The target is a bacterial putative ATP-dependent zinc protease domain-containing protein.

Target sequence: MDRKSKAWRNNAKINIGWREWISFPNYDNFRLKAKIDSGARTSALHATHLQEFEKDGLPWVRFRVYQSREFMYVEKPILRYTTIKNSFGESQMRPLVQMKIKLGNKSWKTDISLTQRSGMAHPMLIGRNTLKKKHMIHPKRSFVLTEKNKQ

Starting minibinder: QSEELRKLFAPPEKEYRRFLDRYVDGGDLDSPEGKRLAKKFRQYWKDYRKAAQEEFEKQQREQ

Predicted structure:
């Protein structure tokens, strides 16, 4: 049988690839490649030019996010700090922010830890706290939910 | 260090998250409720920063 009714299967699961395009609706739908990392609880975003500052007595962070040759500047209040271990076992304290993301046709707010790791082919890792119960990860498909490359 | 700080001074995450959503991102820190909550969370983060400095100094002494 076919896929003629995605609405009929919406009481069921939504397939996603092992990587997807993520966009940020509040930033002109700036988009980047995200790898799904179900082994991580919290999503991570590669940020450069990271500067923590205080605004009205609250902790804030500004940073730059890249995809290929494009970038955006972001300023967000820090929700909390979290500990991330790098590939050498070293612990780093990372600021965590909340951002609205879009995956496929759906948008929601999610917690994102900020990291300055070099060599990331995918600027964002999507942890399981960002995914919804309906999401099923296909290990060999890419960009399953992407609306036919809108750019 | 950050794990111990989280245990000692985790913000009341639900209330702080709502404050950020409505008053900081919503742009209404000048409302009476916005001002009240901002004063509360400024003090919370002041206390957090103090505790973080004390924990850092403690770890330096233990080396």
């Amino acid at each position: 049988m076919d896929r003629k009714s995605k609405a009929w299967r919406n009481n069921a699961k939504i397939n996603i690839g092992w990587r997807e395009w993520i966009s940020f609706p509040n930033y002109d739908n700036f988009r980047l490649k995200a790898k799904i990392d179900s082994g991580a609880r919290t999503s991570a975003l590669h940020a450069t030019h990271l500067q923590e500052f205080e605004k009205d007595g609250l902790p804030w962070v500004r940073f730059r996010v890249y995809q290929s040759r494009e970038f955006m500047y972001v300023e967000k209040p820090i929700l909390r700090y979290t500990t991330i271990k790098n590939s050498f076992g070293e612990s780093q304290m990372r600021p965590l922010v909340q951002m609205k993301i879009k995956l496929g046709n759906k948008s929601w707010k999610t917690d994102i830890s900020l990291t300055q790791r070099s060599g990331m082919a995918h600027p964002m890792l999507i942890g399981r706290n960002t995914l919804k119960k309906k999401h099923m990860i296909h290990p060999k498909r890419s960009f399953v939910l992407t609306e036919k490359n809108k750019q | 260090q950050s794990e111990e700080l989280r245990k000692l001074f985790a913000p009341p995450e639900k209330e702080y998250r709502r404050f950020l959503d409505r008053y900081v991102d919503g742009g209404d820190l000048d409302s009476p409720e916005g001002k009240r909550l901002a004063k509360k969370f400024r003090q919370y983060w002041k206390d957090y920063r103090k505790a973080a400095q004390e924990e850092f100094e403690k770890q330096q002494r233990e080396q």

Every structure and binding outcome here is a computer prediction, not a measurement.

The first step pairs L20R with R42E, and this form is predicted to perform far worse than the baseline, our starting design. Leu20, in the binder's first helix, rested against the target's Pro77 and Leu79, while Arg42, in the second, hydrogen bonded to the backbone of target Asp56. The variant has no reliable modelled placement. Putting a charge on a greasy patch or an acid beside an aspartate could each be costly.

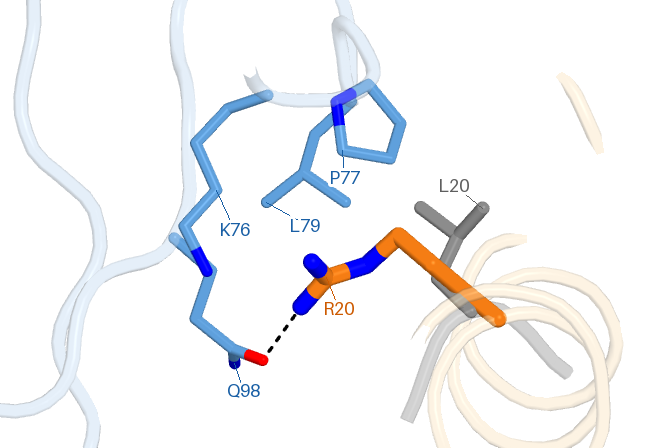
L20R near target Lys76, Pro77, Leu79 and Gln98, with the old side chain gray, the new one orange and target residues blue. Throughout, dashed lines are the polar contacts of just the one model drawn; the text follows the consensus of the predictions, so the two can differ.

The F19H and F41H variant, set against the baseline, is a weaker predicted binder. Phe19 leaned on the target's Leu58, a contact His19 does not hold, while position 41 only grazes that leucine either way. The binder also shifts, perhaps because polar histidines make poorer partners for leucine.

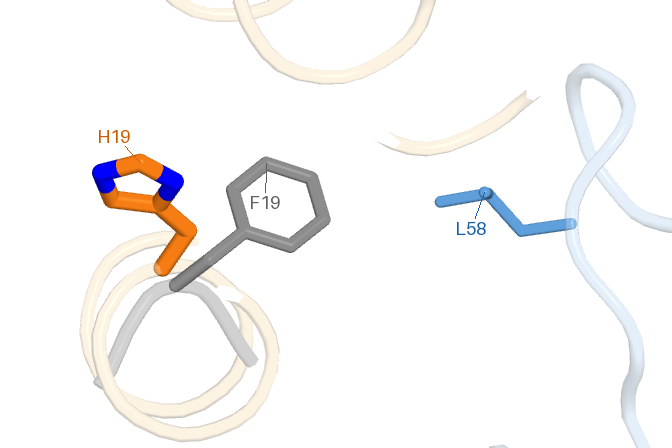
F19H beside target Leu58.

With R17H, predicted recognition of the target is poorer. Histidine keeps Arg17's contact with target Leu79 but loses its salt bridge to Asp111. Arginine's reach and charge seem worth having, even with the target's positive Arg80 nearby.

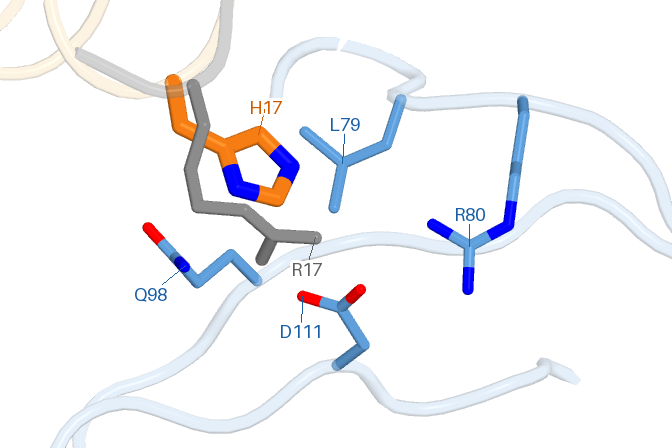
R17H among target Leu79, Arg80, Gln98 and Asp111.

As for D47E, the binder ends up binding better in the model, and this becomes the baseline. Neither acid at this second-helix position holds a target contact, and the binder's Ser2 loses its hydrogen bond to target Thr83. The contacts don't explain the gain, though glutamate generally suits helices better than aspartate.

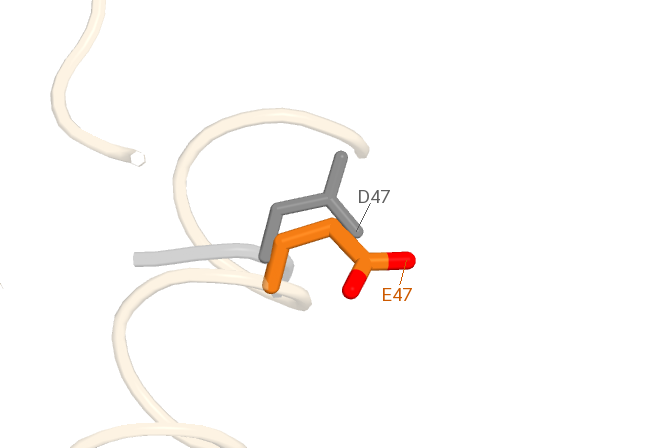
D47E, with no target residue close enough to draw.

K40F likely makes a poorer binder than the baseline. Neither side chain engages the target, yet the binder shifts: its Phe56 reaches target Met93, while its Arg49 loses a salt bridge to Glu54. Any harm from the new ring is presumably indirect.

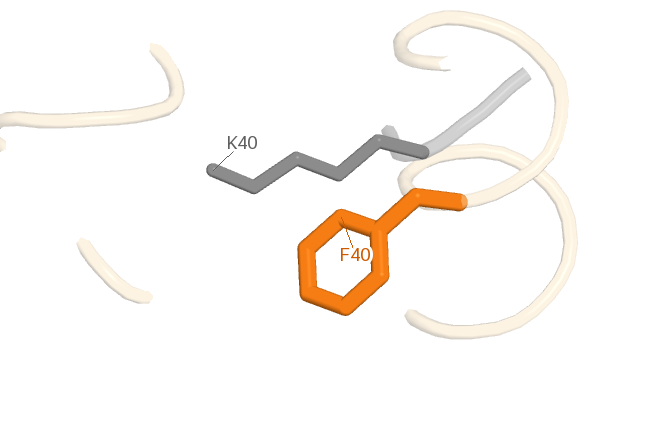
K40F, with no target residue near enough to show.

Against the target, the D25S form is predicted to perform worse than the baseline. Asp25, on the first helix, formed salt bridges with the target's Lys76 and Lys109. Short, neutral serine holds neither, suggesting that this spot needs a negative charge.

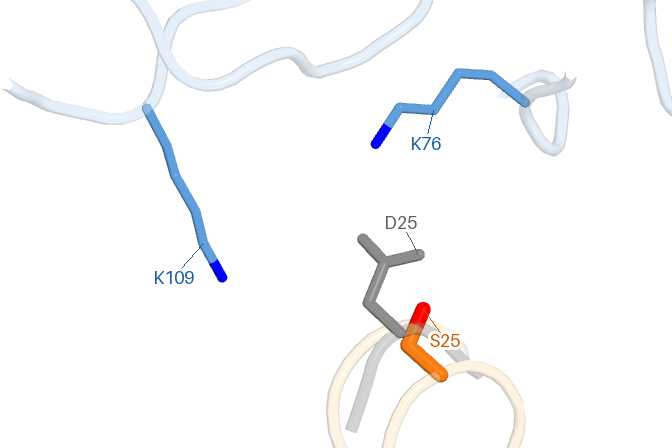
D25S with target Lys76 and Lys109.

The E13A and W45F variant is a weaker binder in the model. Alanine gives up Glu13's salt bridge to target Arg80. Phe45 keeps the tryptophan's contacts with target Pro59 and Tyr81 and adds Ile78 and Leu79 as the binder shifts. The lost charge pair is a plausible cause, but the substitutions can't be judged separately.

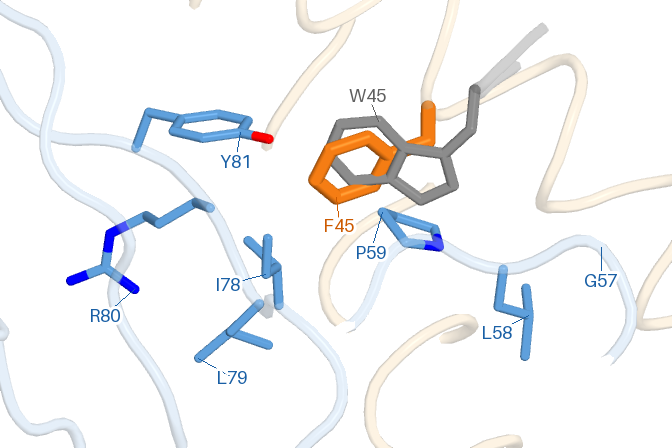
W45F among target residues Gly57 to Pro59 and Ile78 to Tyr81.

In the P12M variant, predicted recognition is far better, making it the new baseline. Position 12 has no lasting target contact before or after. The binder resettles, however, bringing its Leu29 onto target Asp56 and its Trp45 onto Ile78, while some other contacts lapse. Proline lacks the backbone NH used in helical hydrogen bonds, so methionine may let the first helix take a more suitable shape.

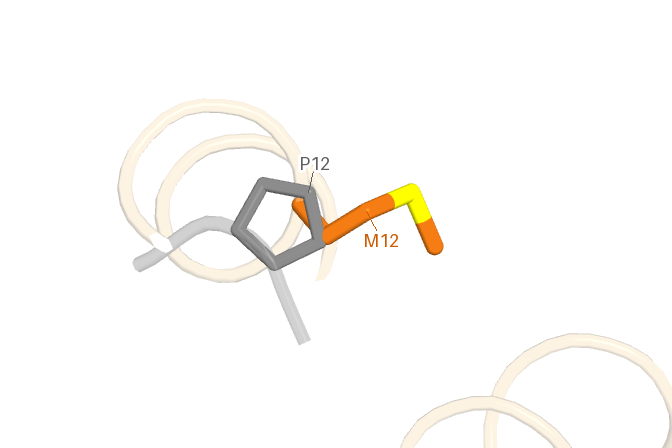
P12M, with no target residue within drawing range.

As for R6Q with E62A, the binder is expected to bind about as well as before, so the baseline stays. Gln6 replaces Arg6's like-charge encounter with target Arg80 by a hydrogen bond, while position 62 stays clear of the target. The friendlier chemistry brings no evident net gain.

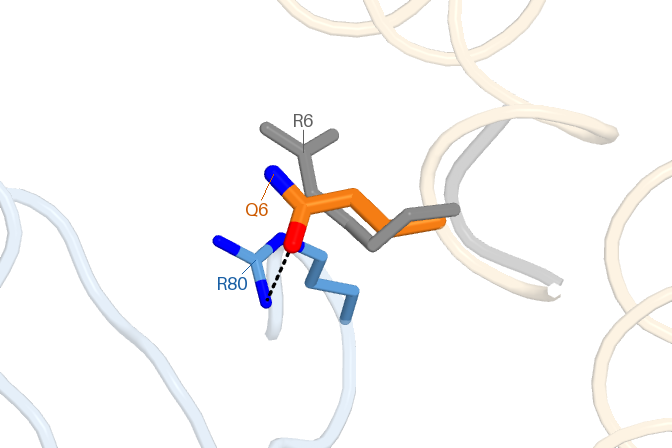
R6Q beside target Arg80.

E13D gives what is likely a poorer binder than the baseline. Glu13 lay against target Arg80 and formed a salt bridge with it. Aspartate has the same charge but is one carbon shorter and loses the contact, so reach appears to matter too.

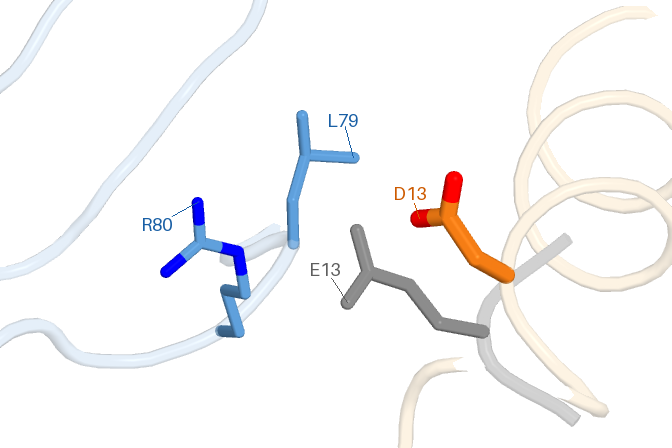
E13D near target Leu79 and Arg80.

The Q59E form is predicted to perform on a par with the baseline and is not kept. Both side chains, near the end of the second helix, only brush target Thr83, which may leave the added charge little to do.

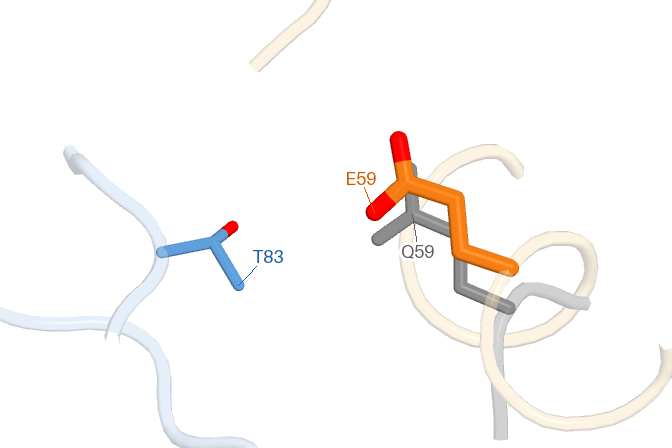
Q59E beside target Thr83.

The R6W and F56Y variant is a far weaker predicted binder than the baseline. Trp6 still lies against target Arg80, but Tyr56 loses Phe56's whole footing on target Thr83, Ser91, Gln92 and Met93. The added hydroxyl may fit poorly there, though the tryptophan could share the blame.

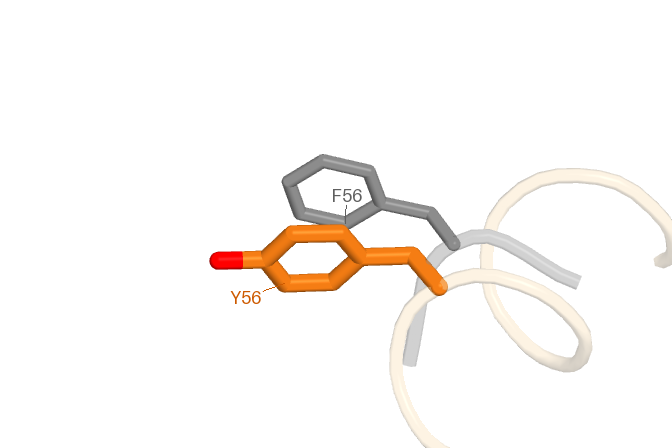
F56Y, with the old binder overlaid on the new pose and no target residue close enough to draw.

With L29H and R42H, modelled recognition is poorer. In the binder's loop, His29 only skims target Asp56, where leucine had rested. His42 trades arginine's hydrogen bond to the Asp56 backbone for bonds to target Glu54 and the Gly57 backbone. These apparently don't make up for the looser hold on Asp56.

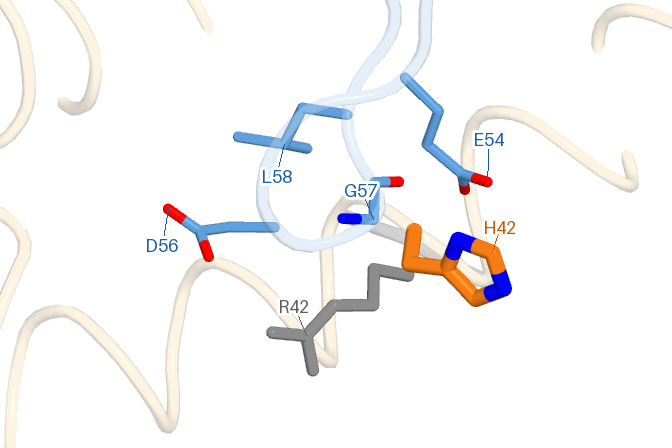
R42H with target Glu54, Asp56, Gly57 and Leu58.

As for A38R, predicted binding ends up about the same, and the baseline stands. Ala38 hardly reached target Leu58, whereas arginine lies against target Asp56. Meanwhile the binder's Arg42 loses its hydrogen bond to that residue's backbone, so gain and loss may cancel.

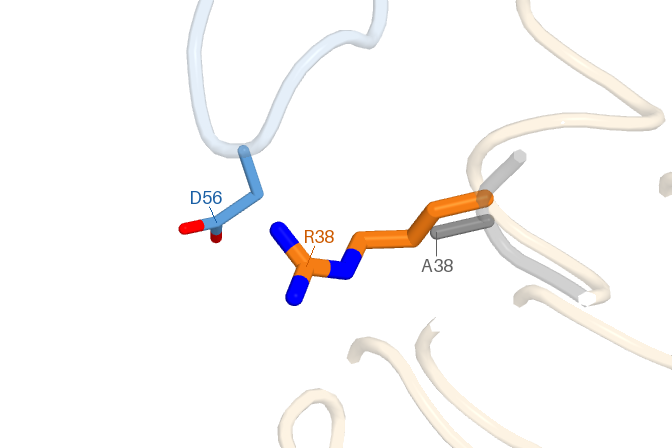
A38R next to target Asp56.

V24Y with F56N likely makes a far poorer binder than the baseline. Tyr24 keeps valine's contact with target Trp60 and adds Pro77. Small, polar Asn56 loses the patch around target Met93, and the binder's Tyr48 lets go of Arg80 and the Tyr81 backbone. Losing Phe56 is again the likelier cause, though it was not changed alone.

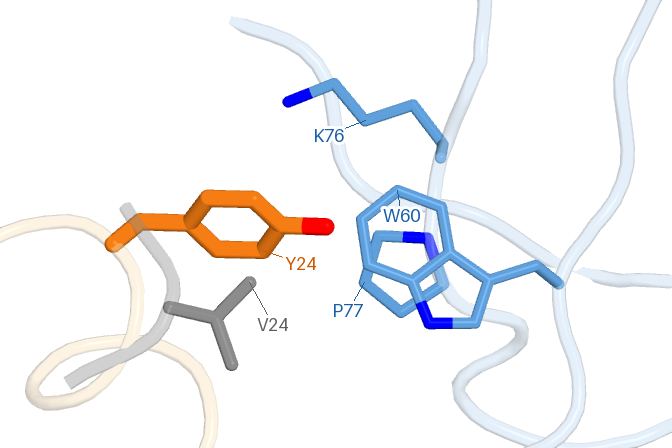
V24Y with target Trp60, Lys76 and Pro77.

Against the target, the D21A and D25E form is predicted to perform better than the baseline, and is kept. Both aspartates had been pairing with target Lys109. Ala21 makes no lasting contact, while the longer Glu25 pairs with target Lys76 and lies against Pro77. Extra reach, less crowding of negative charge and better helix-forming residues could all contribute.

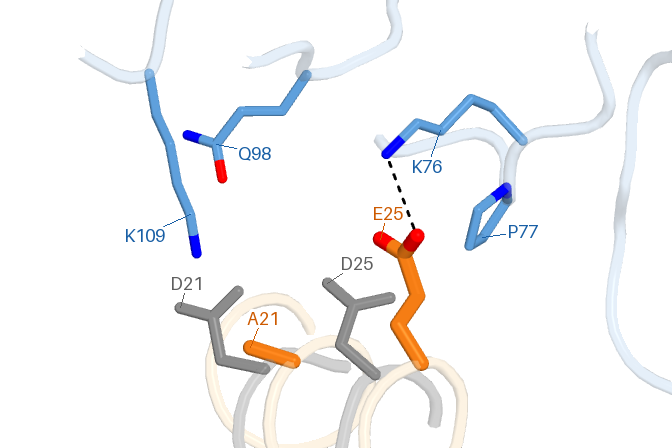
D25E and D21A near target Lys76, Pro77, Gln98 and Lys109.

The best design overall carries D47E, P12M, D21A and D25E. It is predicted to bind far better than the starting design, with a confidently modelled interface.

Final sequence: QSEELRKLFAPMEKEYRRFLARYVEGGDLDSPEGKRLAKKFRQYWKEYRKAAQEEFEKQQREQ

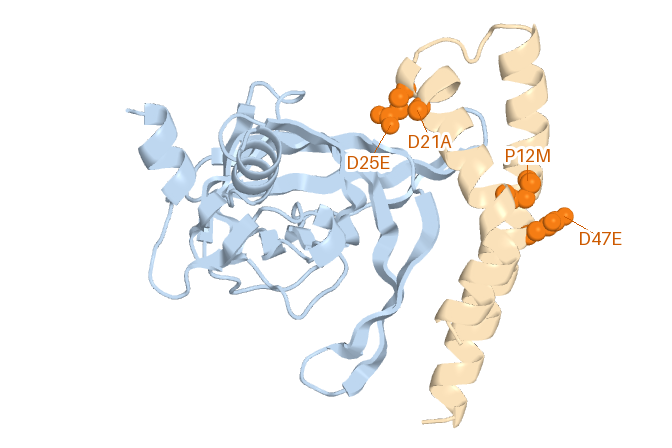
The final complex, with the target pale blue, the binder pale orange and side chains that differ from the start as orange spheres.

For this target, the predictions favor a nonpolar footing edged with well-placed charges. On the binder's first helix, Tyr16, Phe19, Leu20 and Val24 cover target Leu79, Leu58, Pro77 and Trp60, respectively. On the second, aromatic Trp45 and Tyr48 meet the region around target Tyr81, and Phe56 covers Ser91 to Met93. The binder's Leu29 and Arg42 hold the target's Asp56 loop, though the evidence for these and the nonpolar positions comes from paired substitutions or contacts alone.

The favored charges have long side chains: binder Glu13 for target Arg80, Arg17 for Asp111 and Glu25 for Lys76, with Arg49 also meeting Glu52 in the final model. Away from the contact surface, helix-friendly Met12 and Glu47 are preferred. The predictions argue against shortening or neutralizing the charges at 13, 17 and 25, putting polar groups at 19, 20 or 56, placing phenylalanine at 40, or restoring Pro12.